Engineer: An asparagine sits just where a leucine-rich helix gives way to a loop in our target, a DUF6881 domain-containing protein from Tenacibaculum maritimum. The binder is a nanobody, numbered sequentially rather than by an antibody scheme.

The target: MNYYKAKWLTATKEDPFRMIFEIGSDRFETRKIEFFERGLYGYAYNELEFNGTGLGTVPVPPIKEINESPEFEVEEITKSEFEFLWTLLIKNNTPNATEEDNS

The starting nanobody: QVQLQESGGGLVQPGGSLRLSCAASGSILDALQLGWYRQAPGKQREQVATITNGGRINYADSVKGRFTISRDNAKNTVYLQMNSLKPEDTAVYYCNAYYLDDDGDLRQSWGQGTQVTVSS

A model of the two together, with the target as the first chain:
């Protein structure tokens, strides 16, 4: 597994301006958090999607290719950095809390 | 950039109540998560209660049913209502925020802490 953080330098107010994501050896996203203005965030893993965030359906290109674009700035992060944010923001929200929002 | 200041700590008898307040400089609307943590003498700091921007709340098992976290966005303040206090709740209580700074990087901020002592 490899872990990255990205800035969307040209994001509009409705776009996530920052993301963190995990990719497998096949370079498909396996977990992702998207950050929006005013402290809002969405996340995705497996078949679960929250707050409009979904996993990409194509392999993530090599990071050097992404960084050639003026739209994005991507850098590798450690597993520990990713897991800290995931635990803070997602693991503290139990699946039961999500199901309770469903009437 | 976000500065936090706790208040409302003090000495209270077992079974008593206290309400902690955390005033922020800068908007708590920019926080991804706000929380209360505590550190007792000789122990590691532990999570007590957290609230996300979306209003999702988590409590430590040891405080469930006794403590209530809330936020008032208009007053830029986070609260911890502590009821049915026990001697084991004695600790320094810290307010914490996770937020994105002006460059879009994830940051956290801690208050200075407020002492809560539960003793007869």
């Amino acid at each position: 597994m490899n872990y990255y953080k990205a800035k969307w330098l040209t994001a509009t107010k409705e776009d996530p301006f920052r993301m963190i994501f995990e990719i497998g050896s096949d370079r498909f996203e396996t977990r992702k958090i998207e950050f929006f203005e005013r402290g809002l965030y969405g996340y995705a893993y497996n078949e679960l999607e929250f707050n409009g965030t979904g996993l990409g359906t194509v392999p993530v290109p090599p990071i050097k290719e992404i960084n050639e674009s003026p739209e994005f700035e991507v850098e590798e992060i450690t597993k520990s950095e990713f897991e800290f944010l995931w635990t803070l923001l997602i693991k503290n929200n139990t699946p039961n809390a999500t199901e309770e929002d469903n009437s | 950039q976000v500065q936090l200041q706790e208040s409302g700590g003090g000495l209270v008898q077992p079974g008593g109540s206290l309400r902690l307040s955390c005033a922020a400089s800068g908007s708590i609307l920019d926080a991804l998560q706000l929380g209360w943590y505590r550190q007792a003498p000789g122990k590691q700091r532990e999570q007590v209660a957290t609230i996300t921007n979306g209003g999702r709340i988590n409590y430590a098992d040891s405080v469930k049913g006794r403590f209530t976290i809330s936020r008032d966005n208009a007053k830029n303040t986070v609260y911890l209502q502590m009821n049915s206090l026990k001697p084991e709740d004695t600790a320094v209580y810290y307010c914490n925020a996770y937020y994105l700074d002006d460059d879009g990087d994830l940051r956290q901020s801690w208050g200075q802490g407020t002492q809560v002592t539960v003793s007869s």

Analyst: Every structure and binding effect here comes from computation, not measurement. Each mutant is compared with the incumbent, the best design so far.

Engineer: I'm thinking about Q33W in the binder's CDR1 with Y98A in CDR3. Worth it?

Analyst: Probably not; binding is predicted to fall. The mutant adds one aromatic ring and removes another, but neither it nor the start has a reliably placed complex, so no contact explains the drop.

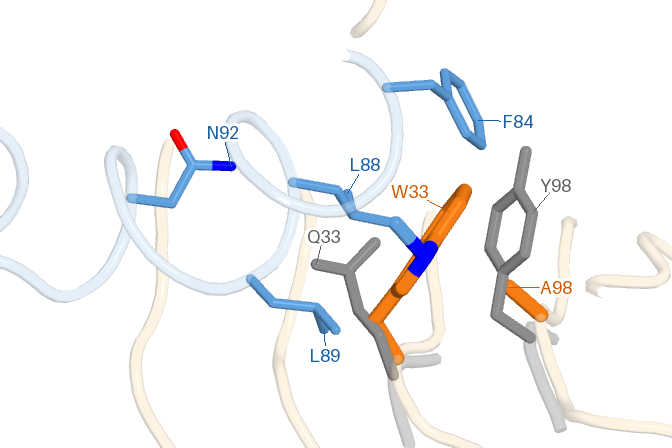
Binder swaps Q33W and Y98A near target F84, L88, L89 and N92, with old side chains gray, new ones orange and target residues blue. In every panel, a dashed line is a polar contact in that particular model; the description keeps to bonds found in a majority of the models.

Engineer: Is T52L in CDR2 with G104S in CDR3 an improvement or a regression?

Analyst: Neither; it is predicted to perform on par. The binder's position remains uncertain, so this says little about either residue. The start stays the incumbent.

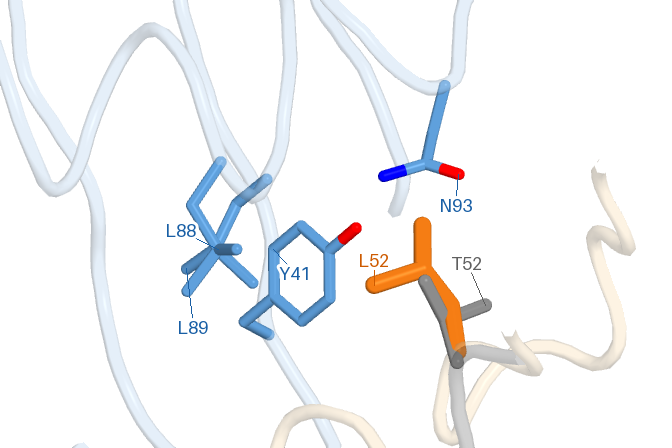
Binder swap T52L with target Y41, L88, L89 and N93.

Engineer: How would you characterise the impact of N53S and N58W, both in CDR2, on the bound state?

Analyst: It is predicted to be stabilised, and a defined pose emerges. Binder S53 hydrogen-bonds to the backbone of target G39, while W58 lies against target N92. A short hydroxyl suits a close approach to a strand, and tryptophan offers a loop a broad face. Either could be responsible, and both carry forward.

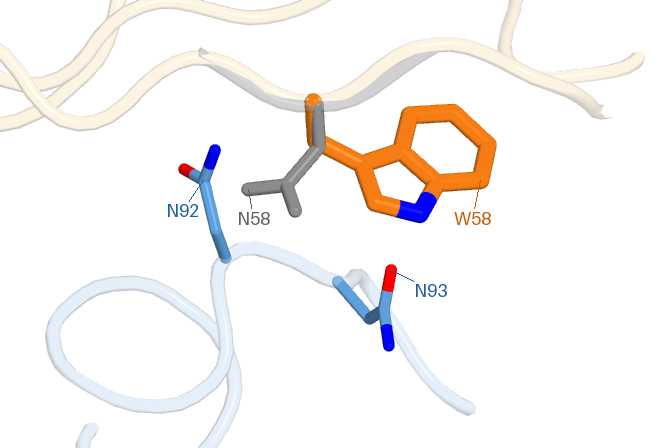
Binder swap N58W beside target N92 and N93, with the old binder laid onto the new pose.

Engineer: If the binder carried Q33F and G54V, would it bind more strongly?

Analyst: Yes, it is expected to. Binder F33 rests on target L88, as the glutamine does. In CDR2, G54 only grazes target Y41, whereas valine nestles against L40, Y41 and F50. Covering that hydrophobic patch plausibly outweighs a lost backbone hydrogen bond from binder I57 to target N92, though neither swap is isolated. This is the new incumbent.

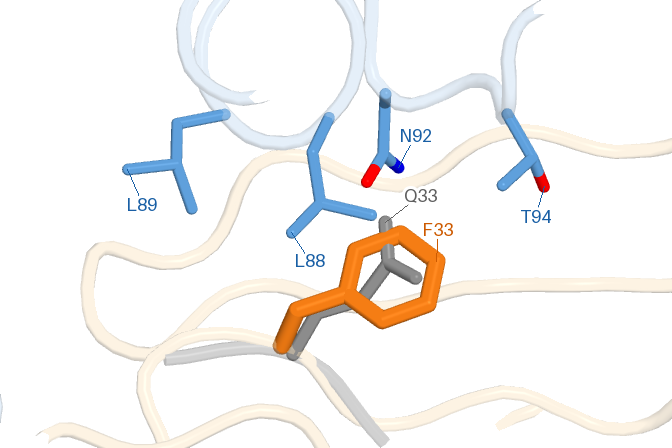
Binder swap Q33F with target L88, L89, N92 and T94.

Engineer: Judge S27A with F33P, both in CDR1: does binding drop?

Analyst: Yes, the predicted drop is steep. Binder position 27 has no lasting target contact either way. P33 touches target L89 as well as L88, but the binder repositions. Proline restricts the backbone and removes an amide hydrogen, so it may distort the loop.

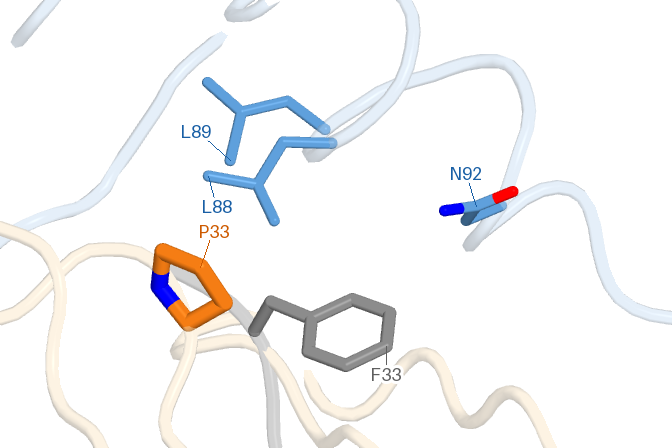
Binder swap F33P with target L88, L89 and N92.

Engineer: What about T52I with S53L? Worth it?

Analyst: Probably not; binding is predicted to fall sharply, and the complex is no longer reliably placed. In the incumbent, binder T52 hydrogen-bonds to target Y41 and sits against Y41 and L89, while S53 bonds to the G39 backbone. The swaps replace both hydroxyls with bulkier hydrocarbon, which suggests this stretch needs something small and polar.

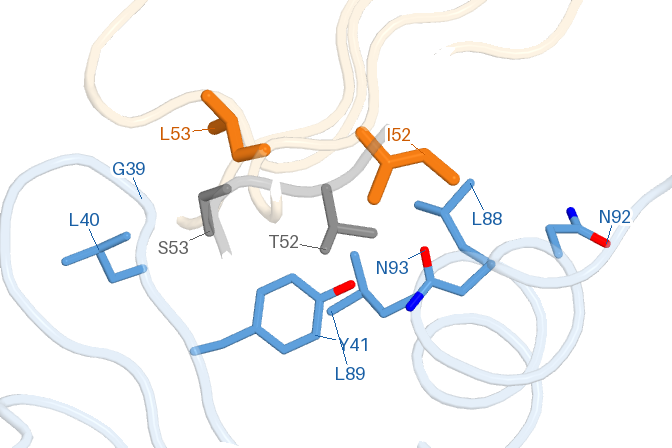
Binder swaps T52I and S53L with target G39, L40, Y41, L89 and N92.

Engineer: Is D30Q in CDR1 with V54F an improvement or a regression?

Analyst: A large predicted regression. Binder residue 30 just brushes target R38 and G39 in either form. F54 keeps valine's partners and adds target N51, but binder T52 loses its hydrogen bond and packing with Y41, and binder R56 comes off target I90. The ring may be levering its neighbours away.

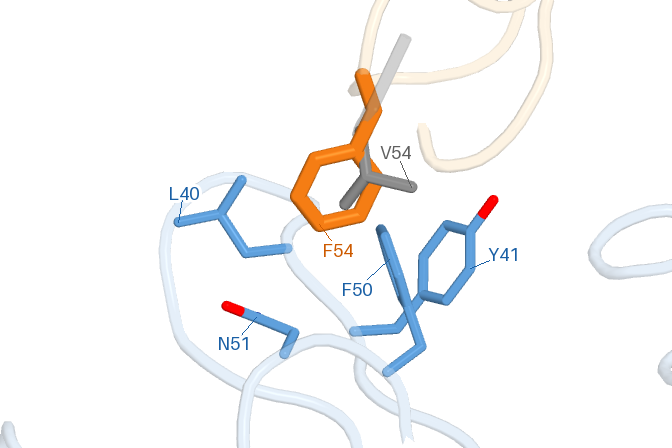
Binder swap V54F with target L40, Y41, F50 and N51.

Engineer: And how does V54F affect the bound state when paired with L106I in CDR3?

Analyst: It is strongly destabilised in the prediction. Binder I106 keeps target L85 but gives up leucine's contact with F84. F54 again reaches N51, T52 again loses Y41, and R56 loses its hydrogen bond to the I90 backbone. Similar damage with different companion swaps points to phenylalanine being too large here.

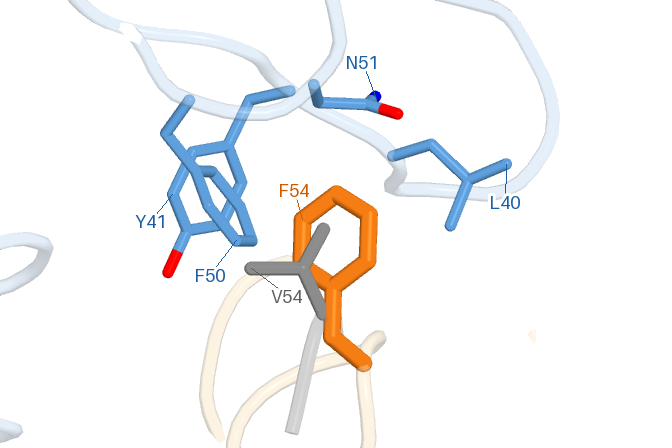
Binder swap V54F, from the mutant with L106I, beside target L40, Y41, F50 and N51.

Engineer: Would I57T in CDR2 with L106F strengthen binding?

Analyst: No, it is expected to weaken instead. Binder T57 loses isoleucine's light touch on target N92, and F106 trades target F84 for F35 while keeping L85. The binder settles differently: its Y98 gains target L85 and its L100 gains F17, but its D102 loses a backbone hydrogen bond to R18. Both replacements for L106 give up F84, so leucine may fit this helix better, though neither comes alone.

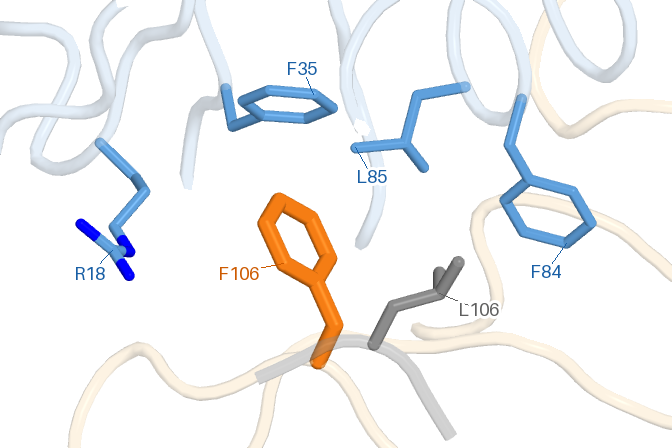
Binder swap L106F with target R18, F35, F84 and L85.

Engineer: Judge V54A with Q108H in CDR3: does binding drop?

Analyst: Yes, a drop is predicted. Binder A54 holds target Y41 and F50 but falls short of L40. Position 108 goes from skimming target E99 to skimming E100, N102 and S103. Binder Y98 gains target T94, while the R56 packing on I90 and the D102 bond to R18 go. Alanine may underfill the patch that phenylalanine crowds.

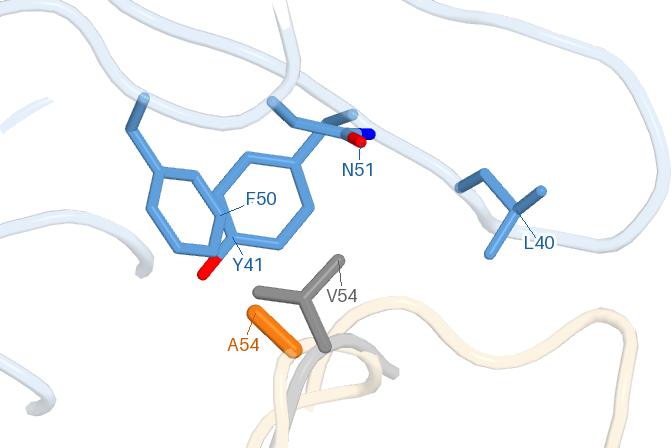
Binder swap V54A with target L40, Y41, F50 and N51.

Engineer: I'm considering R56Y in CDR2 with D103E in CDR3. Worth it?

Analyst: Not for binding; no real change is expected. Binder R56 hydrogen-bonds to target Y43, the I90 backbone and, through its own backbone, N92, and it leans on I90. Tyrosine keeps only Y43, bonding to it and lying against it. Binder residue 103 exchanges a backbone bond to target R18 for a salt bridge with K7, and V54 slips off L40. Gains and losses may cancel, and the incumbent stands.

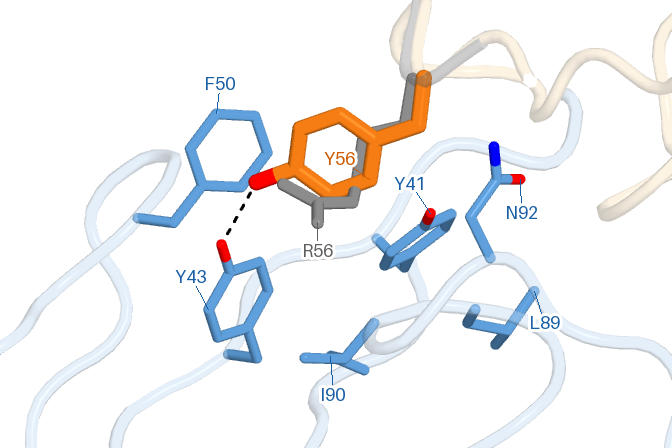
Binder swap R56Y with target Y41, Y43, I90 and N92.

Engineer: Is S53V with I57L an improvement or a regression?

Analyst: A severe predicted regression, with no dependable pose. Binder I57 only grazes target N92 in the incumbent, so the likelier cause is valine, which lacks serine's hydroxyl for the G39 backbone. That fits the S53L mutant too, although both carry a second swap.

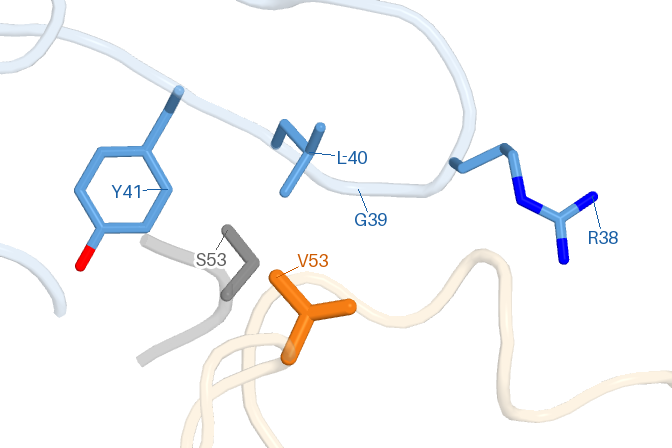
Binder swap S53V with target R38, G39, L40 and Y41.

Engineer: What do T50N in CDR2 and Y98M do to the bound state?

Analyst: They are predicted to destabilise it. Binder T50 hydrogen-bonds to both the backbone and side chain of target N92, whereas asparagine merely brushes N93. M98 retains tyrosine's contacts with target F84 and L88. The binder moves, taking its R56 from target I90 to N93. I suspect the lost N92 bonds, since a longer polar group need not reproduce threonine's geometry.

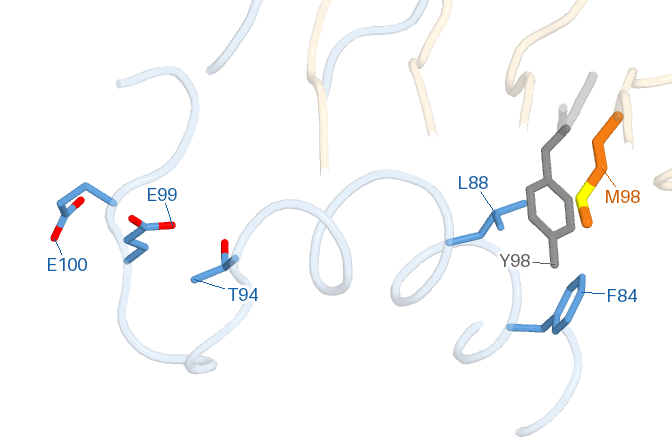
Binder swap Y98M with target F84, L88, T94, E99 and E100.

Engineer: With I51A in CDR2 and D105E in CDR3, would binding get stronger?

Analyst: No, it is predicted to stay about the same. Binder residue 51 loses a marginal touch on target N92, and E105 keeps aspartate's salt bridge with target K5, whose flexible side chain can probably meet either acid. The bond from binder D102 to target R18 disappears at no evident cost. Neither swap is kept.

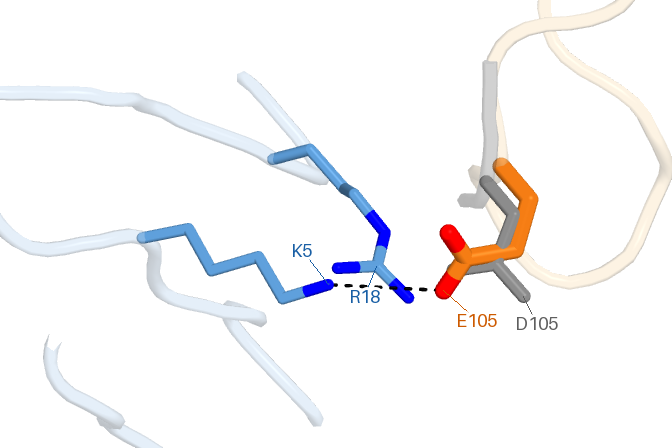
Binder swap D105E with target K5 and R18.

Engineer: Judge V54Q with Y98D: does binding drop?

Analyst: Yes, heavily in the prediction, and the pose becomes unreliable. Binder V54 covers target L40, Y41 and F50, and Y98 covers F84 and L88. Putting an amide and a charge against those patches likely costs both hydration and packing, though I can't divide the blame.

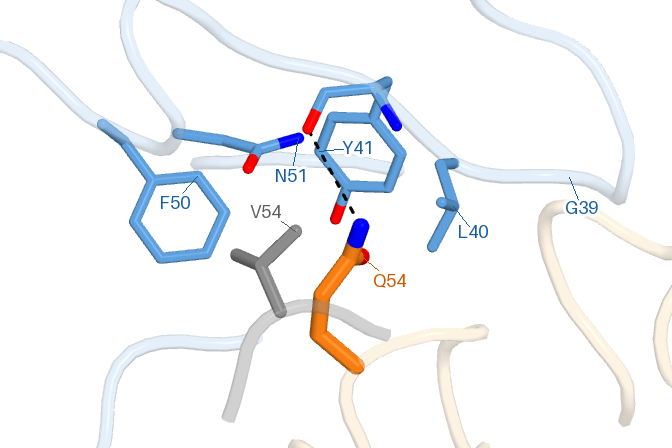
Binder swap V54Q with target G39, L40, Y41, F50 and N51.

Engineer: I'm thinking about L29W with F33R, both in CDR1. Worth it?

Analyst: Probably, yes. A gain in binding is predicted. Binder W29 lies against target R38, as leucine does, and its ring could suit that positive charge. R33 preserves the contact with target L88 and adds hydrogen bonds to the L88 and N93 backbones and to N92 and T94. Binder L106 also picks up L88. Arginine's hydrocarbon stem and polar tip seem suited to this junction of helix and loop, but tryptophan may share the credit. Both are kept.

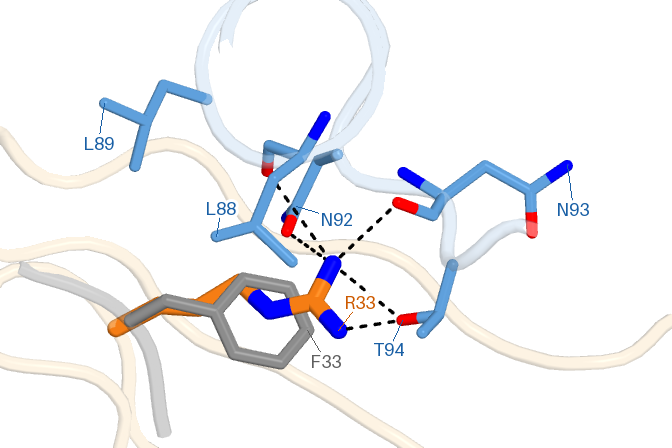
Binder swap F33R with target L88, L89, N92, N93 and T94.

Engineer: Which design comes out best overall?

Analyst: That one, with L29W, Q33R, N53S, G54V and N58W relative to the start. It is predicted to bind far better, though its modelled interface is only moderately confident.

Its sequence: QVQLQESGGGLVQPGGSLRLSCAASGSIWDALRLGWYRQAPGKQREQVATITSVGRIWYADSVKGRFTISRDNAKNTVYLQMNSLKPEDTAVYYCNAYYLDDDGDLRQSWGQGTQVTVSS

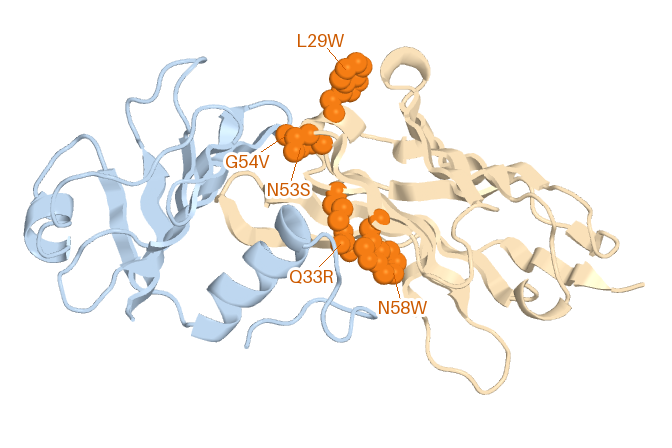
The whole final complex, target pale blue and binder pale orange, with side chains that differ from the start as orange spheres.

Engineer: So what does this target want from a binder?

Analyst: The predictions favor hydrogen-bonding partners around target N92 to T94, supplied by binder R33, T50 and R56 and framework Y37 and Q47, with W58 resting alongside. At target G39 and Y41 they favor small hydroxyl residues, binder S53 and T52, followed by a medium-sized hydrophobe, V54, over target L40, Y41 and F50.

Target F35 and the helix face of F84, L85, L88 and L89 take hydrophobic cover from binder L32, Y98, L100 and L106. At the edges, binder W29 meets target R38, and either acid at binder 105 pairs with target K5.

Mostly on the evidence of paired swaps, the predictions argue against proline at binder 33, asparagine at 50, hydrophobes replacing the hydroxyls at 52 and 53, a bulky ring or alanine at 54, and polar or charged groups facing the hydrophobic patches at 54 and 98.